A histidine, the residue for which histidine phosphotransfer (Hpt) domains are named, lay on one helix of the target, an Hpt domain-containing protein from an uncultured Tateyamaria species. The structures and binding changes described here were all a computer model's predictions, and none was observed experimentally.

The target's sequence: MTQDLIDTATYTELCDAMGADFVAELVNTFLEDAPNMIAALKLGASNGDVDAYRRAAHSIKSNAEVFGAAPLAKQAREMELTGLPVANPPIPTLEAIYADTVRCLRALRDA

The starting design, a 64-residue minibinder: MSEEESGEELTPEELQELVEEMKEIVRRSPDKRAVILAFMAALQESPGDGRARARAALSVLSAV

Predicted starting complex, target first:
């Protein structure tokens, strides 16, 4: 459920501080930009570019933390810390968590 | 004069003023996405609860 993908206390505190309409703008911007971050992650992995891979993972982690998207942030943090592996970077795992996170963020934004 | 010398906590009025200021910066910006992304990055650099983090992040962007 939403609680599993998003720490709702973190999200609610942000809404209390900024107003729900402005947090919706933050969500919209994240949802629009995150595909670019994931594309950068994939490109870094494809090119063997360890620094680009880590920078993309860092960006995903940092943005996920804003909203309390803990599983996405945790996966991105592990990728950032571990770096680009020789084979099988866990990008499909990150993408699956991201897809679920998107649905939860849309539900919270629209509530 | 509704401002207080409270070092750490935003009053509701202070927070609302910063929020309206940020909304205006976003509204006027030719690159709204970049401004919002910078704000979200600043939120990450700010320790504390949601209100303290929001104040710190807004203050950084307002100082531009």
């Amino acid at each position: 459920m939403t609680q599993d993908l998003i720490d709702t206390a973190t999200y609610t505190e942000l809404c209390d501080a900024m107003g729900a309409d402005f947090v919706a703008e933050l969500v919209n911007t994240f949802l629009e930009d995150a595909p670019n971050m994931i594309a950068a992650l994939k490109l870094g992995a494809s090119n063997g570019d360890v620094d680009a891979y880590r920078r993309a993972a860092h960006s995903i982690k940092s943005n996920a933390e804003v909203f309390g998207a803990a599983p996405l942030a945790k996966q991105a943090r592990e990728m950032e810390l571990t770096g680009l592996p020789v084979a099988n970077p866990p990008i499909p795992t990150l993408e699956a968590i991201y897809a679920d996170t998107v649905r939860c963020l849309r539900a919270l934004r629209d509530a | 004069m509704s401002e207080e010398e409270s070092g750490e906590e935003l009053t509701p009025e202070e927070l609302q003023e910063l929020v309206e200021e940020m909304k205006e910066i976003v509204r006027r910006s030719p690159d709204k996405r970049a401004v919002i992304l910078a704000f979200m990055a600043a939120l990450q650099e700010s320790p504390g609860d949601g209100r303290a983090r929001a104040r710190a992040a807004l203050s950084v962007l307002s100082a531009v």

The starting design could not be placed on the target with confidence. It served as the initial template, meaning the best design so far, from which each mutant was made and against which it was judged.

The first mutant carried G50L, in the binder's third helix, where glycine had no reliable contacts to assess. Computed binding went up, and the mutant became the template. Leu50 lay against the target's Glu13, Leu14 and Ala17. It probably supplied nonpolar surface that glycine lacked, and it may also have steadied the helix.

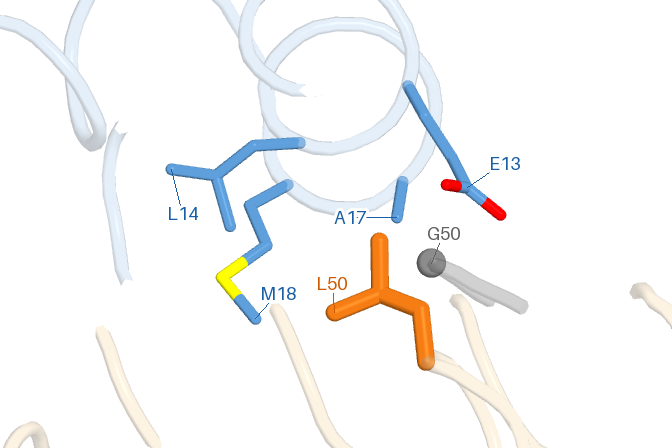
G50L beside the target's Glu13, Leu14, Ala17 and Met18, with the old side chain gray, the new one orange and target residues blue. Each close-up shows one of several predicted models, with close polar atoms joined by dashes; the discussion ignores those that don't recur across predictions.

Q44T and L50K were tried together. Gln44, in the second helix, had rested on the target's Glu65 and Val66, and Leu50 on the patch around Leu14. The mutant was a poorer predicted binder. Thr44 kept both partners and the binder's Arg33 gained a salt bridge to the target's Glu32, but Lys50 made no lasting contact. Lost nonpolar packing was the likelier cause, though neither substitution was isolated.

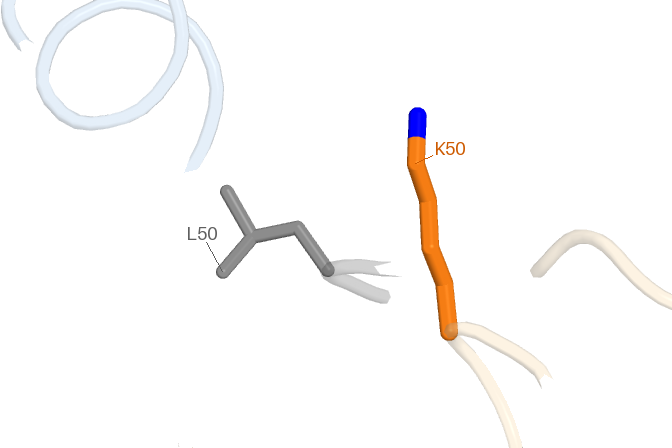
L50K, with the old binder laid onto the new pose and no target residue near enough to draw.

M22F, in the first helix, was paired with L50N. Met22 had touched the target's Phe22, while Leu50 covered Glu13, Leu14 and Ala17. Computed binding fell sharply, and no reliable pose remained. A rigid ring at 22, a small polar group at 50, or both could have been responsible.

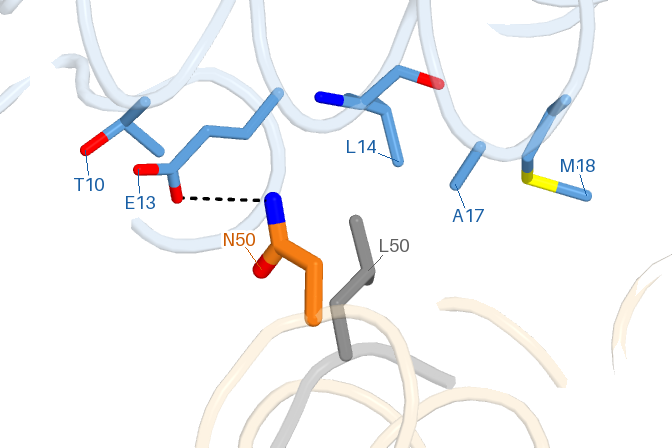
L50N with the target's Thr10, Glu13, Leu14, Ala17 and Met18.

I36A shortened a second-helix residue that had leaned on the target's Glu25, Leu26 and Thr29. It was predicted to impair binding severely, leaving the binder's position uncertain. This template apparently depended on the isoleucine's bulk.

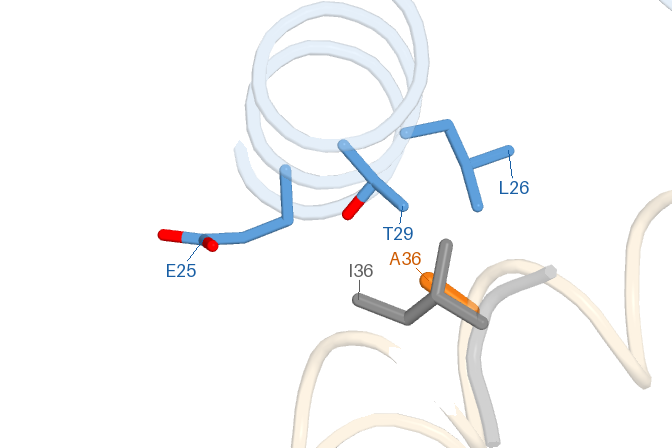
I36A with the target's Glu25, Leu26 and Thr29.

K23A removed a first-helix lysine that had formed a salt bridge with the target's Asp21 and lain against Phe22. The result was a much poorer predicted binder that could not be placed reliably. Alanine presumably lacked both the charge for the carboxylate and the reach for the ring.

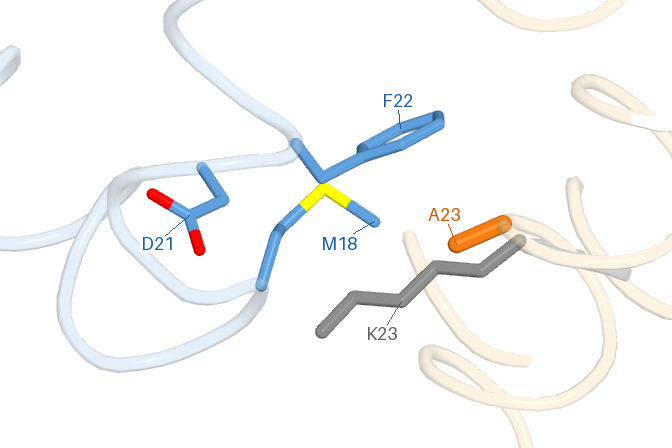
K23A with the target's Met18, Asp21 and Phe22.

K32R exchanged a second-helix lysine that had no persistent partner on the target. Computed binding was essentially unchanged, and the template stayed. Arg32 only grazed the target's Glu25, as might be expected when like replaces like at the edge of an interface.

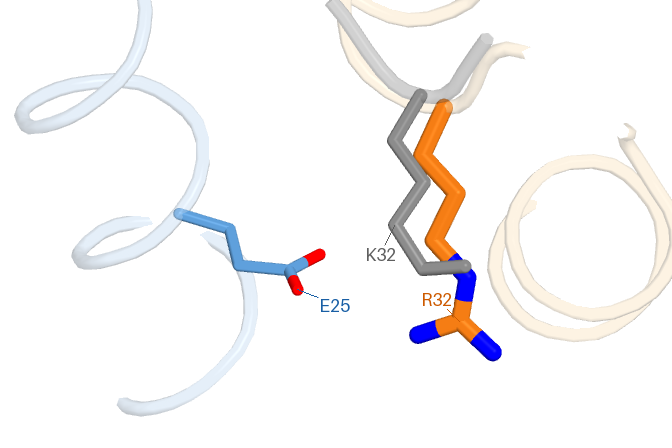
K32R with the target's Glu25.

L37E put a carboxylate in the second helix where leucine had met the target's Thr29 and Asp33. Computed binding dropped steeply, and the pose became unreliable. Glutamate probably both gave up nonpolar contact and repelled the aspartate.

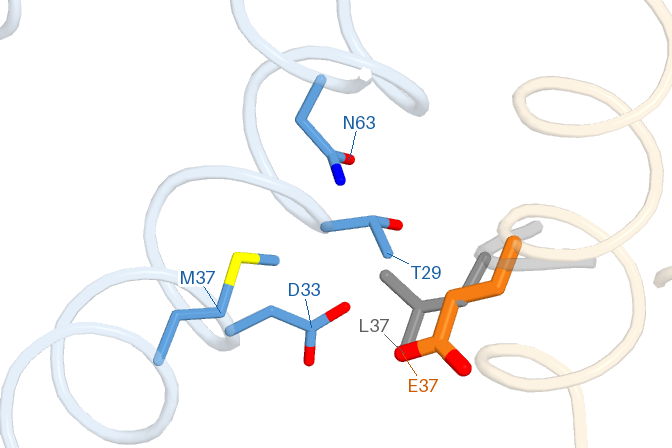
L37E with the target's Thr29, Asp33, Met37 and Asn63.

A54I enlarged a third-helix residue that had just brushed the target's Met18. It was predicted to improve binding and was carried forward. Ile54 now pressed against the methionine, a likely gain in buried nonpolar surface, although the binder's Phe39 lost contact with the target's Phe22, and its Leu43 with Met18.

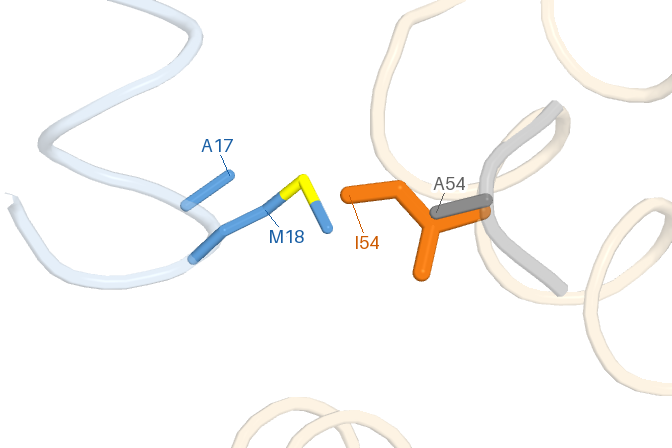
A54I with the target's Ala17 and Met18.

R33N and L37Y both altered the second helix. Arg33 had packed against the target's Asp33 and formed a salt bridge with it, and Leu37 had touched Thr29 and Asp33. Computed binding went down. On the target, Asn33 met Thr29 and hydrogen-bonded to Glu32, while Tyr37 hydrogen-bonded to Asp33 and reached Met37 and Asn63. These contacts may not have repaid the lost charge pair, but the two effects could not be separated.

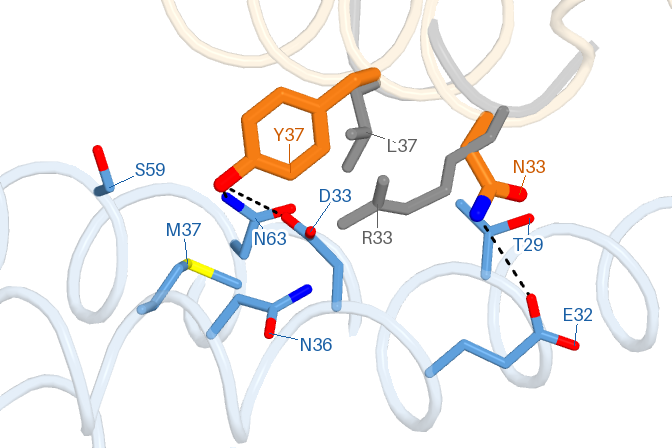
L37Y and R33N with the target's Thr29, Glu32, Asp33, Asn36, Met37, Ser59 and Asn63.

I54Y placed an aromatic ring where isoleucine had rested on the target's Met18. The mutant was a far poorer predicted binder. Tyr54 spread over the target's Leu14, Ala17 and Met18, but the binder's Leu50 lost its contact with Leu14. The ring seemed to crowd out its neighbour, suggesting that this position suited a medium-sized side chain.

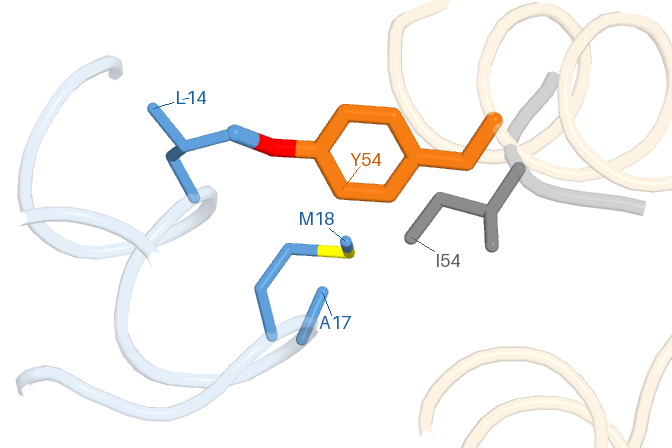
I54Y with the target's Leu14, Ala17 and Met18.

V19T was combined with R33M. Val19, in the first helix, had touched the target's Met18, and Arg33 had paired with Asp33. Together they were predicted to impair binding greatly, and no dependable pose emerged. One brought a hydroxyl to a nonpolar contact and the other removed a charge, so either could have contributed.

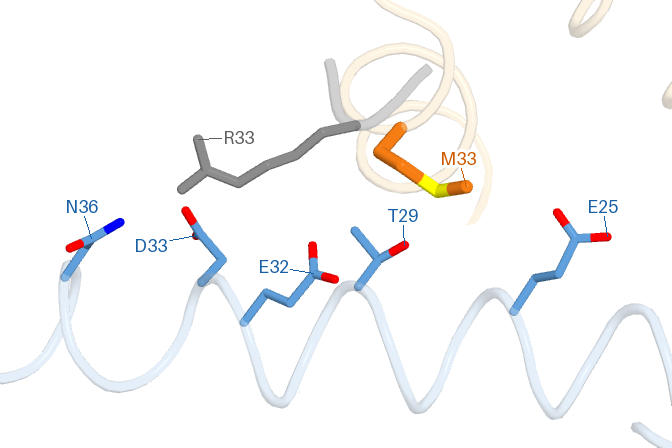
R33M, with the mutant laid onto the earlier design's pose, near the target's Glu25, Thr29, Glu32, Asp33 and Asn36.

M22V was tried alongside I36A. Met22 had contacted the target's Phe22, and Ile36 its Leu26 and Thr29. Computed binding rose, and both substitutions entered the template. Val22 touched Met18 as well as Phe22, Ala36 kept only Thr29, and the binder's Phe39 regained the target's Phe22. Two smaller side chains may have let the helices settle differently. I36A alone had been very damaging in the earlier template, so its effect evidently depended on context, whether Val22, Ile54 or both.

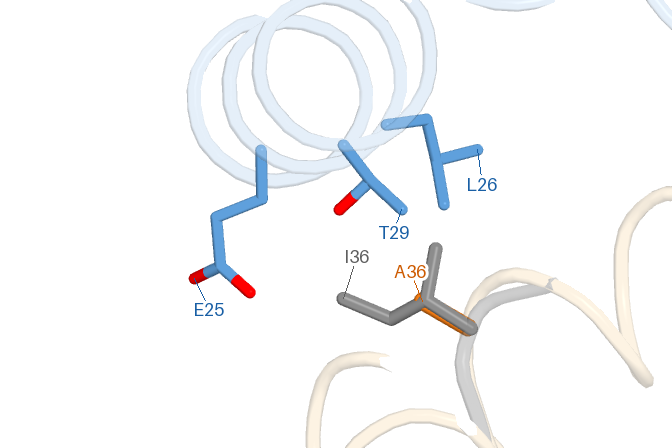
I36A with the target's Glu25, Leu26 and Thr29.

D31R changed a loop residue with no regular target contact, while L50G removed the leucine lying on the target's Glu13, Leu14 and Ala17. Computed binding went down heavily, and the binder could no longer be placed with confidence. Loss of the leucine was the simplest explanation, given the first mutant, though the loop substitution could have added to it.

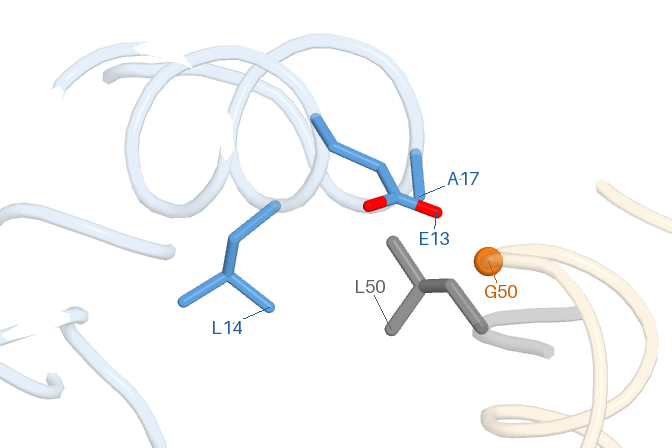
L50G with the target's Glu13, Leu14 and Ala17.

R33L replaced the arginine that had lain along the target's Glu32 and Asp33 and formed a salt bridge to the latter. This made a poorer predicted binder. Leu33 touched Thr29 and Glu32 but had no charge to offer. As a lone substitution, it gave the clearest indication that this acidic patch preferred a cation.

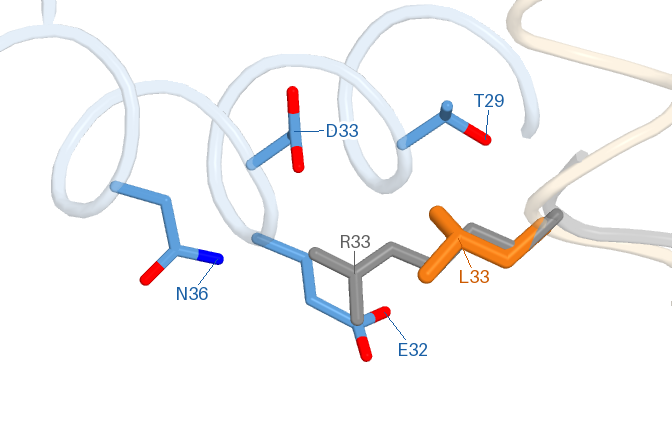
R33L with the target's Thr29, Glu32, Asp33 and Asn36.

L58Q, in the third helix, and V64Q, at the C-terminus, replaced two nonpolar residues with no sustained target contact. The pair was predicted to improve binding and was kept. Neither glutamine engaged the target consistently, so the contacts did not explain the gain.

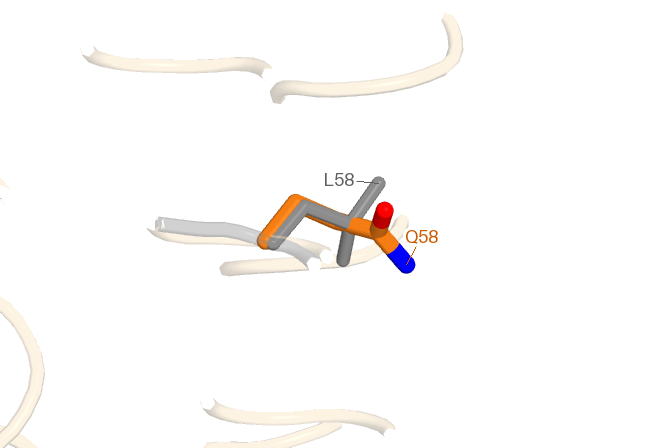
L58Q, with no target residue near enough to draw.

K23V was joined with L43E. Lys23 had hydrogen-bonded to the backbone of the target's Met18 and rested on Phe22, while Leu43, in the second helix, had only skimmed Leu14 and Val66. Computed binding plunged, and the pose was left in doubt. Valine, like alanine before it, could not have supplied the lysine's polar contact, but a carboxylate near nonpolar residues may also have been costly.

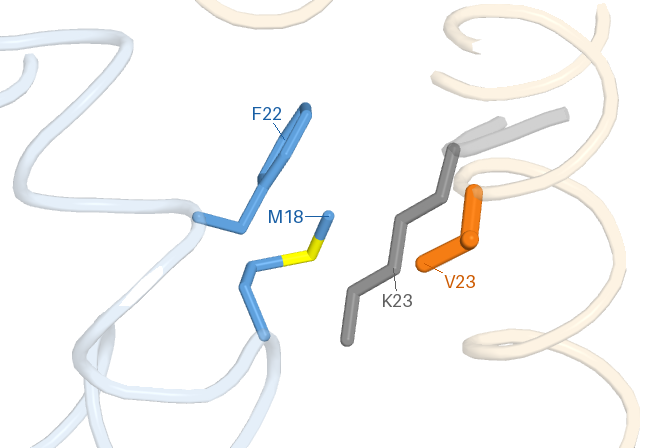
K23V, with the mutant laid onto the earlier design's pose, near the target's Met18 and Phe22.

The best design thus carried M22V, I36A, G50L, A54I, L58Q and V64Q. It was a far better predicted binder than the starting design, and its interface was modelled with confidence.

Its sequence: MSEEESGEELTPEELQELVEEVKEIVRRSPDKRAVALAFMAALQESPGDLRARIRAAQSVLSAQ

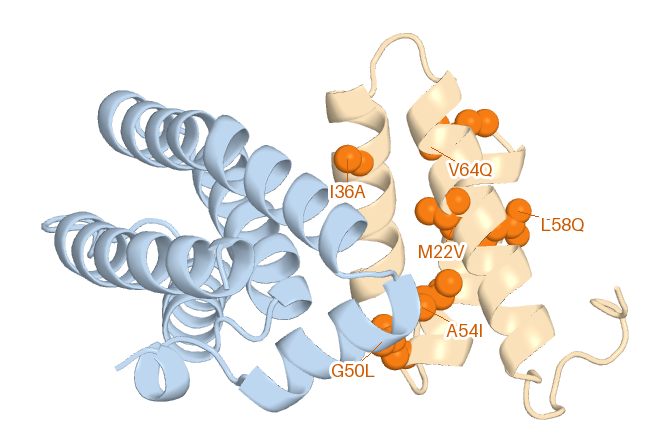
The whole final complex, with the target pale blue, the binder pale orange and side chains that differ from the start as orange spheres.

On this target, the predictions favored a nonpolar centre with polar contacts around it. The binder's Val19, Val22, Val26, Phe39 and Ile54 together covered the target's Met18 and Phe22, while Leu50 lay on Glu13 and Leu14, and Met40 on Leu26, Thr29, Val66 and Phe67. Positions 50 and 54 did best with medium-sized aliphatic side chains, as did 37, facing Thr29 and Asp33. At the rim, the preferred residues were long cations, lysine at 23 by the target's Phe22 and arginine at 33 by its Asp33. The binder's Gln44 and Glu45 added hydrogen bonds to the target's Glu65 and His58, although their individual worth went untested.

The predictions argued against an acid at 37, a bulky ring at 54, uncharged replacements at 23 or 33 and, less cleanly, glycine or polar residues at 50. Alanine at 36 was favored only in a template that also held Val22 and Ile54.